# Reviewing a minibinder for the sigma factor SigS

The target was SigS, a bacterial sigma factor, from the family of proteins that direct RNA polymerase to promoters. The site lay on its largely helical C-terminal portion, and the binder was a 64-residue miniprotein.

Target sequence: MDQNKTRELTLKEFENIFNRLYDSLCLFAYKYVNDLDLSEDIVQNVFIKVWEDKVSFRDQDKLMGFFYTAVKNRSLDFLRSKYAKDVKAYSPQDIETLQTENYFLSEAIVLETSDIIERTIQSLPNKCAEVMRLSIGGCTNKEIAEEMNISVYTVKEYKKIAYQKFRKTLGYLRIK

Starting binder: SLLIQKIIMGAAFQKVFSTGPLADMSDEEIDEIFDEFKEEYPDKEVLIDSLKIIVKKLKKMFED

In silico complex, binder last:
């Protein structure tokens, strides 16, 4: 009954999925293997397998769950192979405690929150936005003042303006 | 579902910003707020920990 919505992916659809999920899947694999190059290899191999096997999807929840589960399983396979040589390194249950569905949904909310933060900065007056970008980069108020050739007092005033904007956008999010 | 997680996100930020100036909150105060959310939504621990990390990063943007 549910398979009446299932169809083979076109190349354009596959490219869209890749562009949409690649970075998030790499971050997910990285939390298991702590190696960026290996994370990219794991994720790339999952996408190759999906394309070669002509995997079909019924809806977006099934699609995202499939990719996160596949990346999780390959990451766990790597860890099991690596730690099979160490008698006391880890148990399989310790490695498998992560919740694939919860992680995938939390990633979507983290990305949405990050997008709201970036749009909030873009909505600030230019000097306020510059202060906030330097602050995100790790600069202290004194360093920002030196970089912008303004007083520390002025940096703090720009941060007050920015704070009120963040309070309005993040403190009063509309939930549908 | 995604809707419930958006509701939790909105409630968490509303609570944080209504408690006081974010730069003046200690890490322990932030932890307490998010511990309350974990008690209310025990099946959403990963989401709640992610939001706490974001709030602490946001606090650092407004510190000296």
């Amino acid at each position: 009954m549910d398979q009446n919505k299932t169809r083979e992916l076109t190349l354009k659809e596959f490219e869209n999925i890749f562009n949409r999920l690649y970075d998030s899947l790499c971050l997910f694999a990285y939390k298991y293997v702590n190696d960026l190059d290996l994370s990219e290899d794991i994720v790339q191999n999952v996408f190759i397998k999906v394309w070669e096997d002509k995997v079909s999807f019924r809806d977006q929840d099934k699609l995202m769950g499939f990719f996160y589960t596949a990346v999780k399983n390959r990451s766990l396979d790597f860890l099991r192979s690596k730690y099979a040589k160490d008698v006391k390194a880890y148990s399989p249950q310790d490695i498998e405690t992560l919740q694939t569905e919860n992680y995938f949904l939390s990633e979507a909310i983290v990305l949405e929150t990050s997008d709201i933060i970036e749009r909030t900065i873009q909505s600030l007056p230019n000097k306020c936005a510059e202060v906030m970008r330097l602050s995100i980069g790790g600069c202290t108020n004194k360093e920002i003042a030196e970089e912008m050739n303004i007083s520390v007092y002025t940096v703090k005033e720009y941060k007050k303006i920015a704070y009120q904007k963040f309070r309005k956008t993040l403190g009063y999010l509309r939930i549908k | 579902s995604l809707l419930i997680q958006k509701i939790i996100m909105g409630a968490a930020f509303q609570k944080v910003f209504s408690t006081g100036p974010l730069a003046d909150m200690s890490d322990e105060e932030i932890d307490e707020i998010f511990d309350e959310f974990k008690e209310e939504y025990p099946d959403k621990e990963v989401l709640i920990d992610s939001l706490k990390i974001i709030v602490k990063k946001l606090k650092k943007m407004f510190e000296d």

All structures and outcomes here were computed, and none was measured in a laboratory. Mutations always refer to the binder, while residues numbered above 100 always belong to the target. Each candidate was made from, and compared with, the working design, meaning the best one up to that point.

## Helix 1 and the binder's tail

The first candidate combined Q5P and K6R, and predicted binding was stronger. In helix 1, proline kept the glutamine's contact with target I109 but gave up L105, while binder L2 shifted from I109 to A108. Arginine retained the lysine's salt bridge to E112 and its contact with I175, and also lay against E112. Its broad guanidinium group may suit that acidic spot, though neither mutation was tested alone. This became the working design.

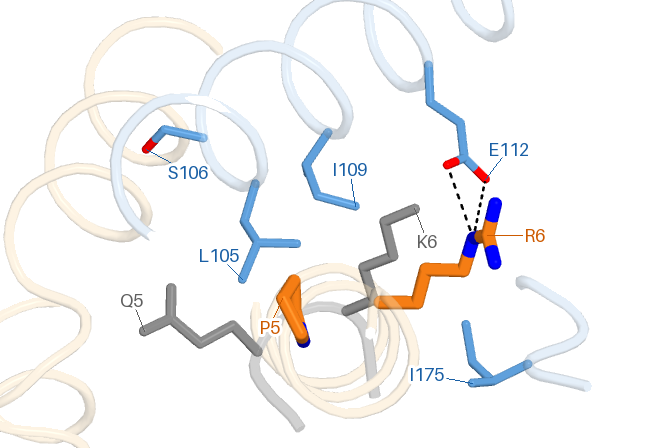
Q5P and K6R near target L105, I109, E112 and I175, with old side chains gray, new ones orange and target residues blue. Only one of the repeated predictions is pictured each time, with dashes for its possible hydrogen bonds; the text follows the consensus of the predictions, so the two can differ.

With F17M and D64E, predicted binding became much weaker, and the binder could not be placed reliably. F17 had rested among target Y163, F166, R167, L170 and G171, while the terminal D64 had hydrogen-bonded to N141 in the starting design. Flexible methionine may have been a poor substitute for a flat ring, although the longer acid could have contributed.

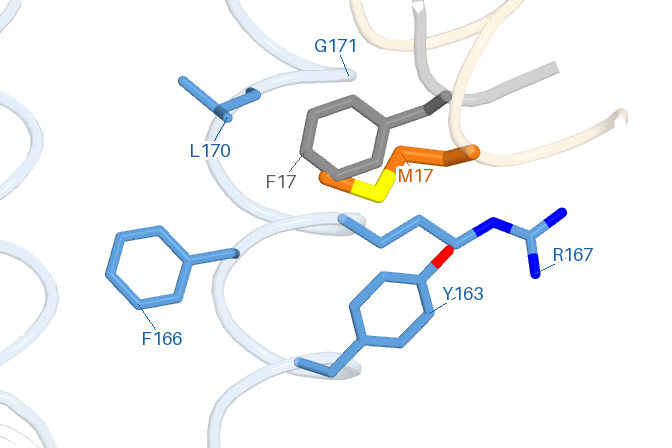
F17M beside target Y163, F166, R167, L170 and G171.

R6K with F13N also gave much weaker predicted binding. No dependable pose emerged. Lysine had already bridged to E112 in the starting binder, so suspicion fell mainly on the small, polar asparagine, which replaced a ring lying against target T113 and L170.

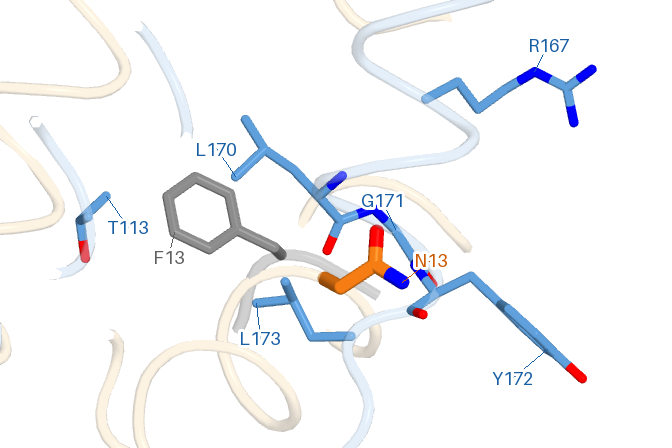
F13N laid onto the earlier design's pose, near target T113, L170 and L173.

Predicted binding was weaker for F17L with K56L. Leucine 17 still reached Y163, R167 and L170 and gained a backbone hydrogen bond with R167, but it lost F166 and G171. Binder L58 also lost I117, and the new L56 only grazed target L36. Leucine seemingly preserved the hydrophobic character of position 17 without covering as much surface.

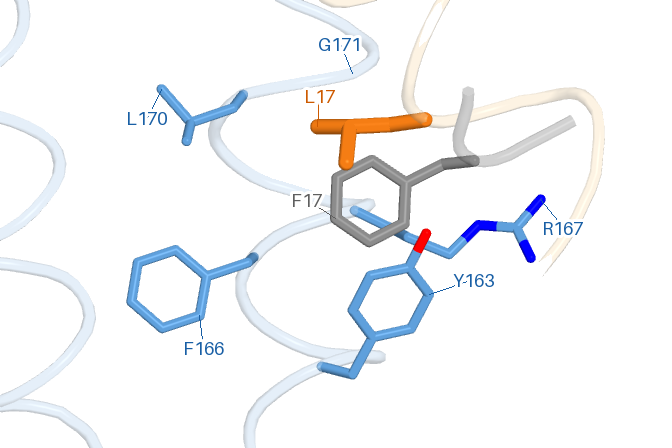
F17L among target Y163, F166, R167, L170 and G171.

## Helix 3 and the hydrophobic face of helix 1

E45Y with E63D left predicted binding about the same. Position 45, in helix 3, had no lasting target contact as either residue. Position 63 kept its backbone hydrogen bond to K159, an interaction that need not depend on side-chain length. A backbone hydrogen bond between binder L47 and S106 disappeared without evident cost, and the working design stayed.

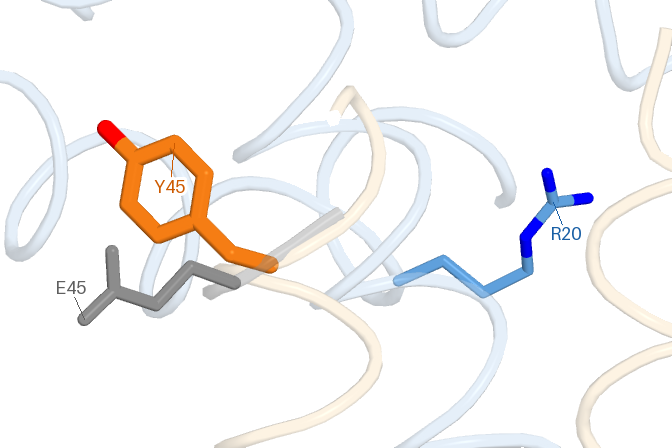
E45Y shown with target R20.

The candidate carrying F13I and D43Y was predicted to bind much more weakly. Its placement was uncertain. Loop residue D43 had made no steady contact, which pointed toward the loss of F13 from T113 and L170. Isoleucine is hydrophobic, but its branch near the backbone may have fitted poorly; an effect of the new tyrosine could not be excluded.

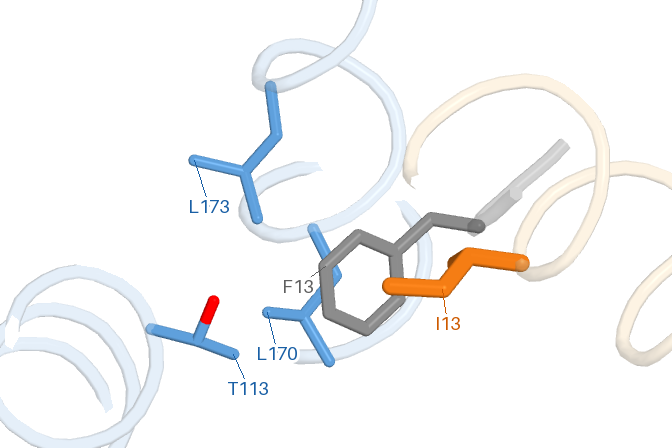
F13I near target T113, L170 and L173.

Q14H and M61A together made predicted binding stronger. Glutamine 14 had only brushed L170 and G171, whereas histidine hydrogen-bonded to the G171 backbone. Near the end of helix 3, alanine gave up methionine's contact with M132, sat against S135 and I136, and kept the backbone hydrogen bonds to S135 and K159. Binder S50 gained a hydrogen bond to S106, as L47 lost its own. The new polar contacts, a closer fit at 61, or both might explain the gain. Both mutations were carried forward in the new working design.

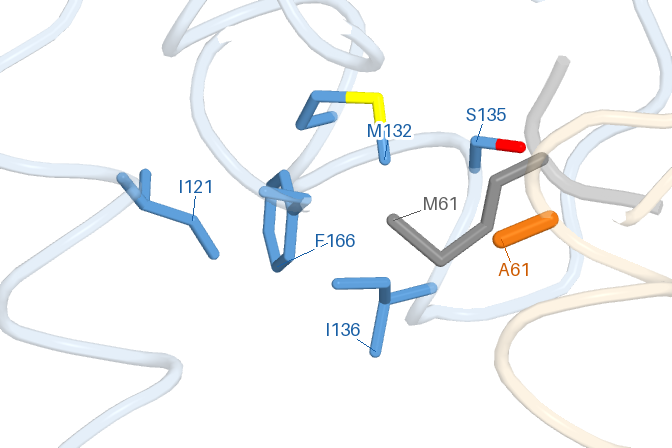
M61A beside target M132, S135, I136 and F166.

Predicted binding was essentially unchanged by I7Q with F13L. Leucine kept L170 but lost T113, while glutamine 7 engaged I175 more fully than isoleucine had. Among other shifts, binder R6 reached I109 and H14 reached Y172. An aromatic ring at 13 therefore seemed dispensable, at least in this pairing, perhaps because leucine, like phenylalanine, branches farther from the backbone than isoleucine. The candidate was not adopted.

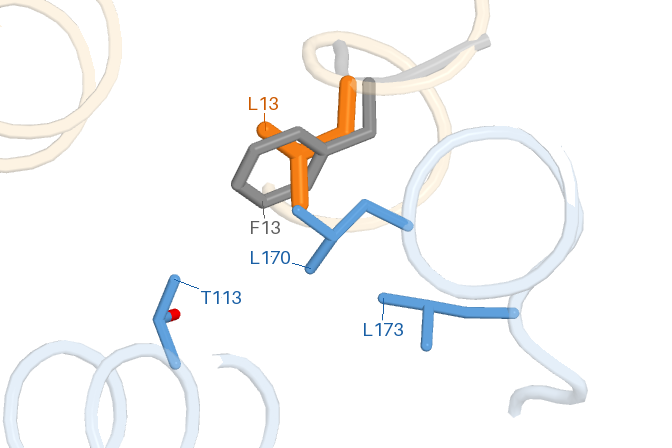
F13L near target T113, L170 and L173.

## The pocket around target F166

L3E with F62D produced much weaker predicted binding. The complex had no trustworthy arrangement. L3 had merely skimmed I175 and K176, but F62 had nestled among M132, A162, Y163 and F166. Placing a short, charged side chain in that hydrophobic pocket was the likelier cause.

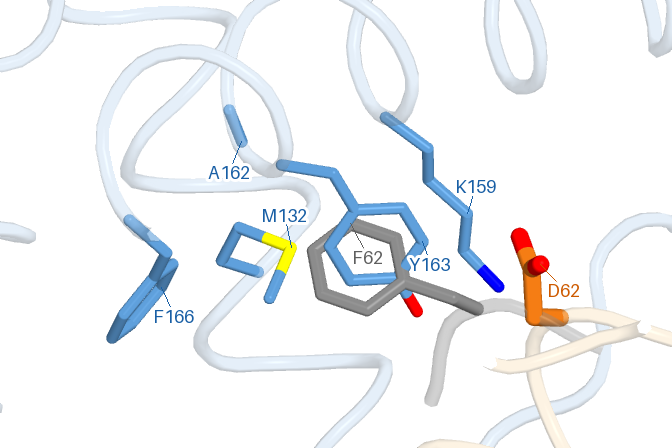
F62D among target M132, K159, A162, Y163 and F166.

For V46Y with F62Y, predicted binding was again much weaker. Tyrosine 62 touched K159 and Y163 and hydrogen-bonded to the Y163 backbone, but lost M132, A162 and F166. Tyrosine 46 kept Y103 and exchanged N102 for S106, while the S50 hydrogen bond and binder L22's packing against Y163 vanished. The pocket may not have accommodated even an added hydroxyl, though the bulk at 46 could share the blame.

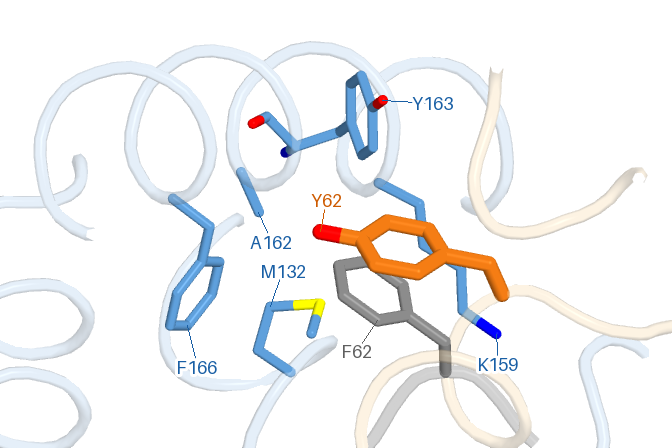
F62Y with target M132, K159, A162, Y163 and F166.

Combining I7A and K57P weakened predicted binding sharply. Local contacts did not explain it: position 7 still just grazed I175, and 57 stayed clear of the target. Elsewhere, binder M9 lost L173, and F17 lost F166 and R167. Proline lacks the backbone hydrogen-bond donor needed within a helix, so it may have distorted helix 3, unlike P5 near the start of helix 1.

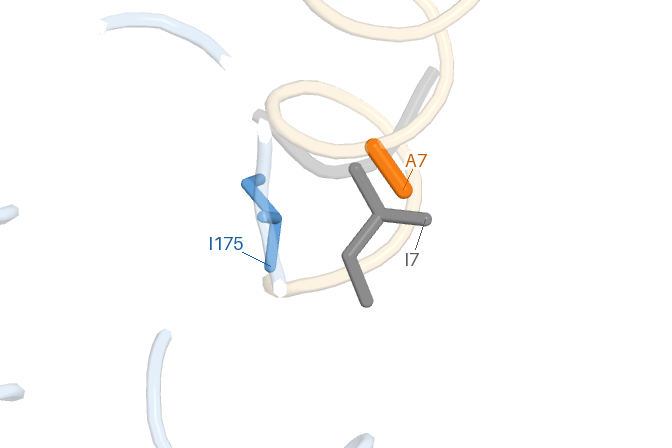
I7A near target I175, with the old binder laid onto the new pose.

R6K paired with L58A was predicted to bind far more weakly. No reliable pose was found. Since lysine 6 had been compatible with the starting interface, the more plausible cause was shortening L58, which had spanned target I117 and F166.

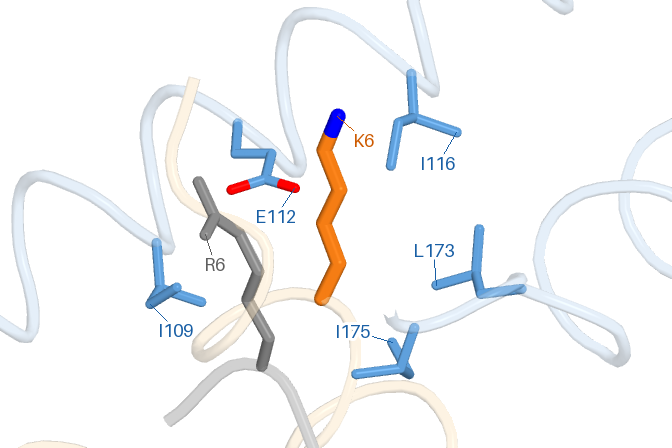
R6K laid onto the earlier design's pose, near target I109, E112 and I175.

Much weaker predicted binding followed H14Y with F17V. The binder's position became uncertain. Tyrosine replaced the histidine that bonded to G171, and valine was probably too short to cover the surface from Y163 to G171. Either change could have been responsible.

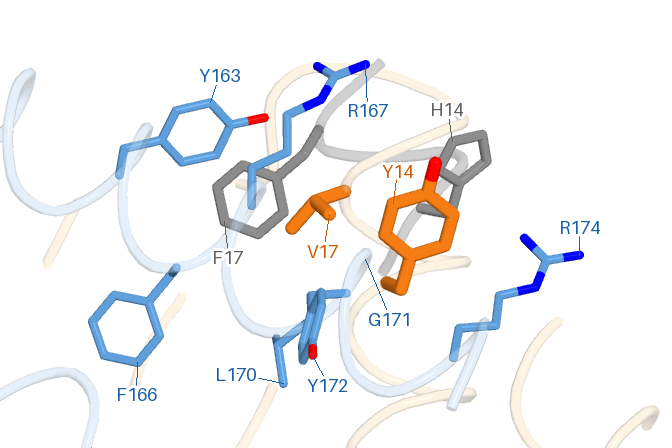
H14Y and F17V near target Y163, F166, R167, L170 and G171.

F13N with F17L likewise left predicted binding much weaker. There was no convincing pose, although F17L had kept one when paired with K56L. That contrast again suggested that asparagine was unsuitable beside T113 and L170, here with less hydrophobic bulk at 17 to compensate.

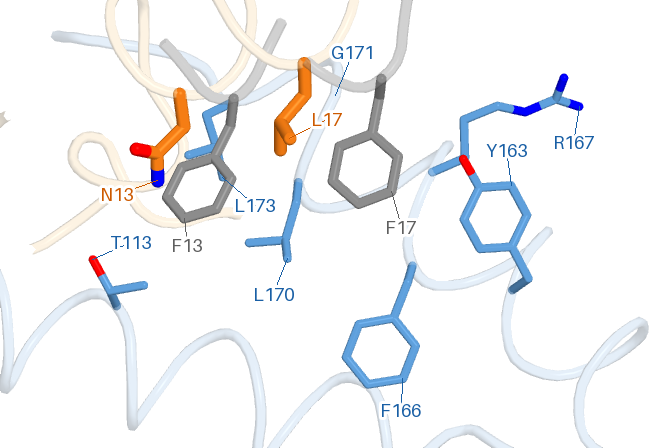
F13N and F17L laid onto the earlier design's pose, near target T113, Y163, F166 and L170.

Predicted binding fell steeply with E45L and L58T. Position 45 remained out of steady contact, while threonine 58 kept F166 but lost I117. Binder H14 gained Y172, to no apparent benefit. Together with the alanine result, this suggested that 58 needed leucine's hydrophobic reach.

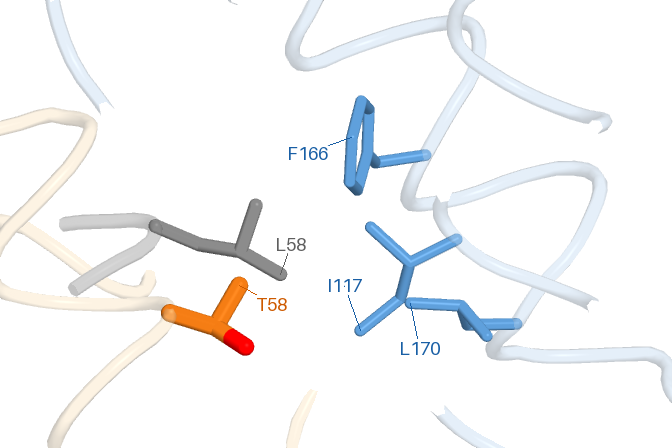
L58T beside target I117, F166 and L170.

## The helix around target S106 and the edge at S135

G10A with V46S made no appreciable difference to predicted binding. Alanine 10 settled against I175, which glycine had only skirted. Serine 46 lost valine's contacts with N102 and Y103 and just brushed target K31 and S106, and the S50 hydrogen bond disappeared. Either these contacts mattered little or gains offset losses. The working design was retained.

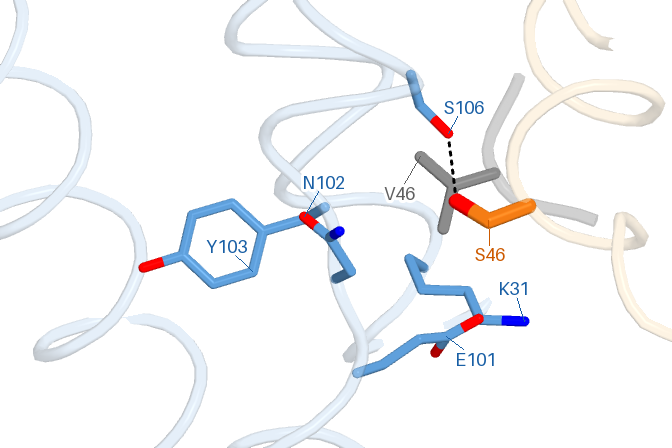
V46S near target K31, N102, Y103 and S106.

Predicted binding also held level with P5L and I53A. Leucine 5 added L105 to proline's I109 contact, and position 53 had no steady partner before or after. Binder L2 returned from A108 to I109, V46 lost N102, and S50 lost its bond to S106. Proline thus appeared nonessential, but the candidate offered no reason to replace it.

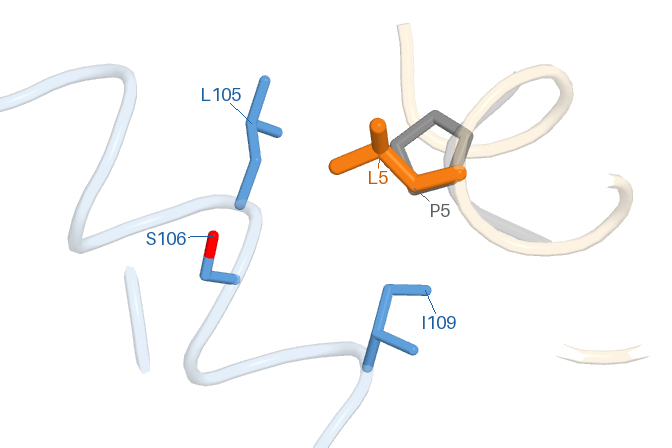
P5L beside target L105, S106 and I109.

S1M with S50L led to much weaker predicted binding. The binder could not be positioned with confidence. S1 had scarcely met L105, whereas S50 had hydrogen-bonded to S106. Other candidates had lost that bond without penalty, so crowding by leucine was a more plausible explanation than the missing hydroxyl.

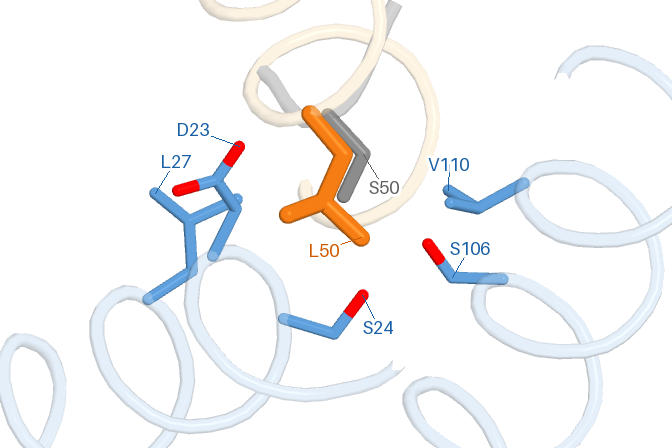
S50L laid onto the earlier design's pose, near target L27, S106 and V110.

With V46L and A61E, predicted binding was far weaker. No credible pose remained. Position 61 had accepted methionine and alanine, so charge beside S135 and I136 seemed a likelier problem than length. Enlarging V46 next to N102 and Y103 might also have hurt, as suspected for tyrosine there.

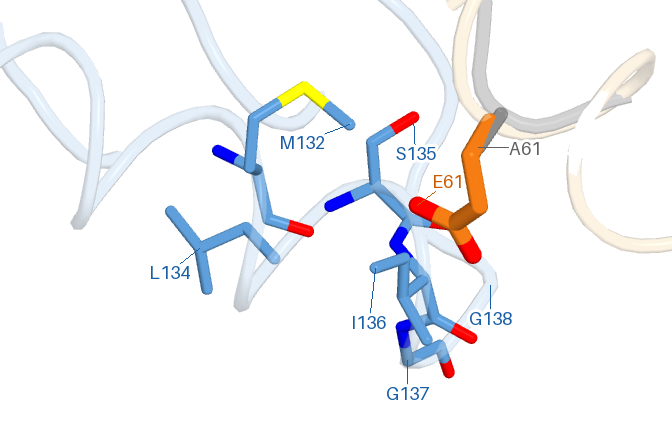
A61E laid onto the earlier design's pose, near target M132, S135 and I136.

## The overall design

The best design carried Q5P, K6R, Q14H and M61A. Its predicted binding was much stronger than the starting binder's, and its interface was modelled with confidence. In it, binder D64 formed a salt bridge with K156 in place of the original hydrogen bond to N141.

Final binder: SLLIPRIIMGAAFHKVFSTGPLADMSDEEIDEIFDEFKEEYPDKEVLIDSLKIIVKKLKKAFED

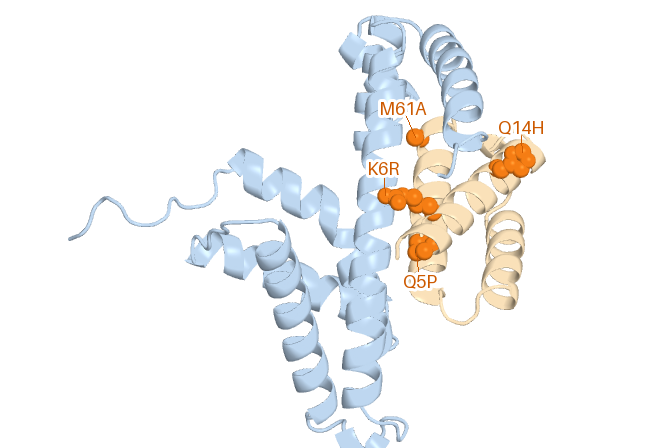
The final complex, with the target pale blue, the binder pale orange and side chains that differ from the start as orange spheres.

## What the target wants

The predictions favored a hydrophobic core centered on target Y163, F166 and L170. On the binder, that meant phenylalanine at 17 and 62, leucine at 58 reaching I117, and phenylalanine or leucine at 13. Around this core they favored arginine at 6 facing E112, histidine at 14 bonding to the G171 backbone, alanine at 61 beside S135 and I136, and a small residue at 50. Because mutations came in pairs, these individual preferences remained inferences.

The predictions argued against polar or shortened replacements in the core, isoleucine at 13, a negative charge at 61, extra bulk at 46 or 50, and proline within helix 3. Positions 5, 7, 10, 45, 53 and 63 each tolerated a substitution, and looked like the safest places to vary.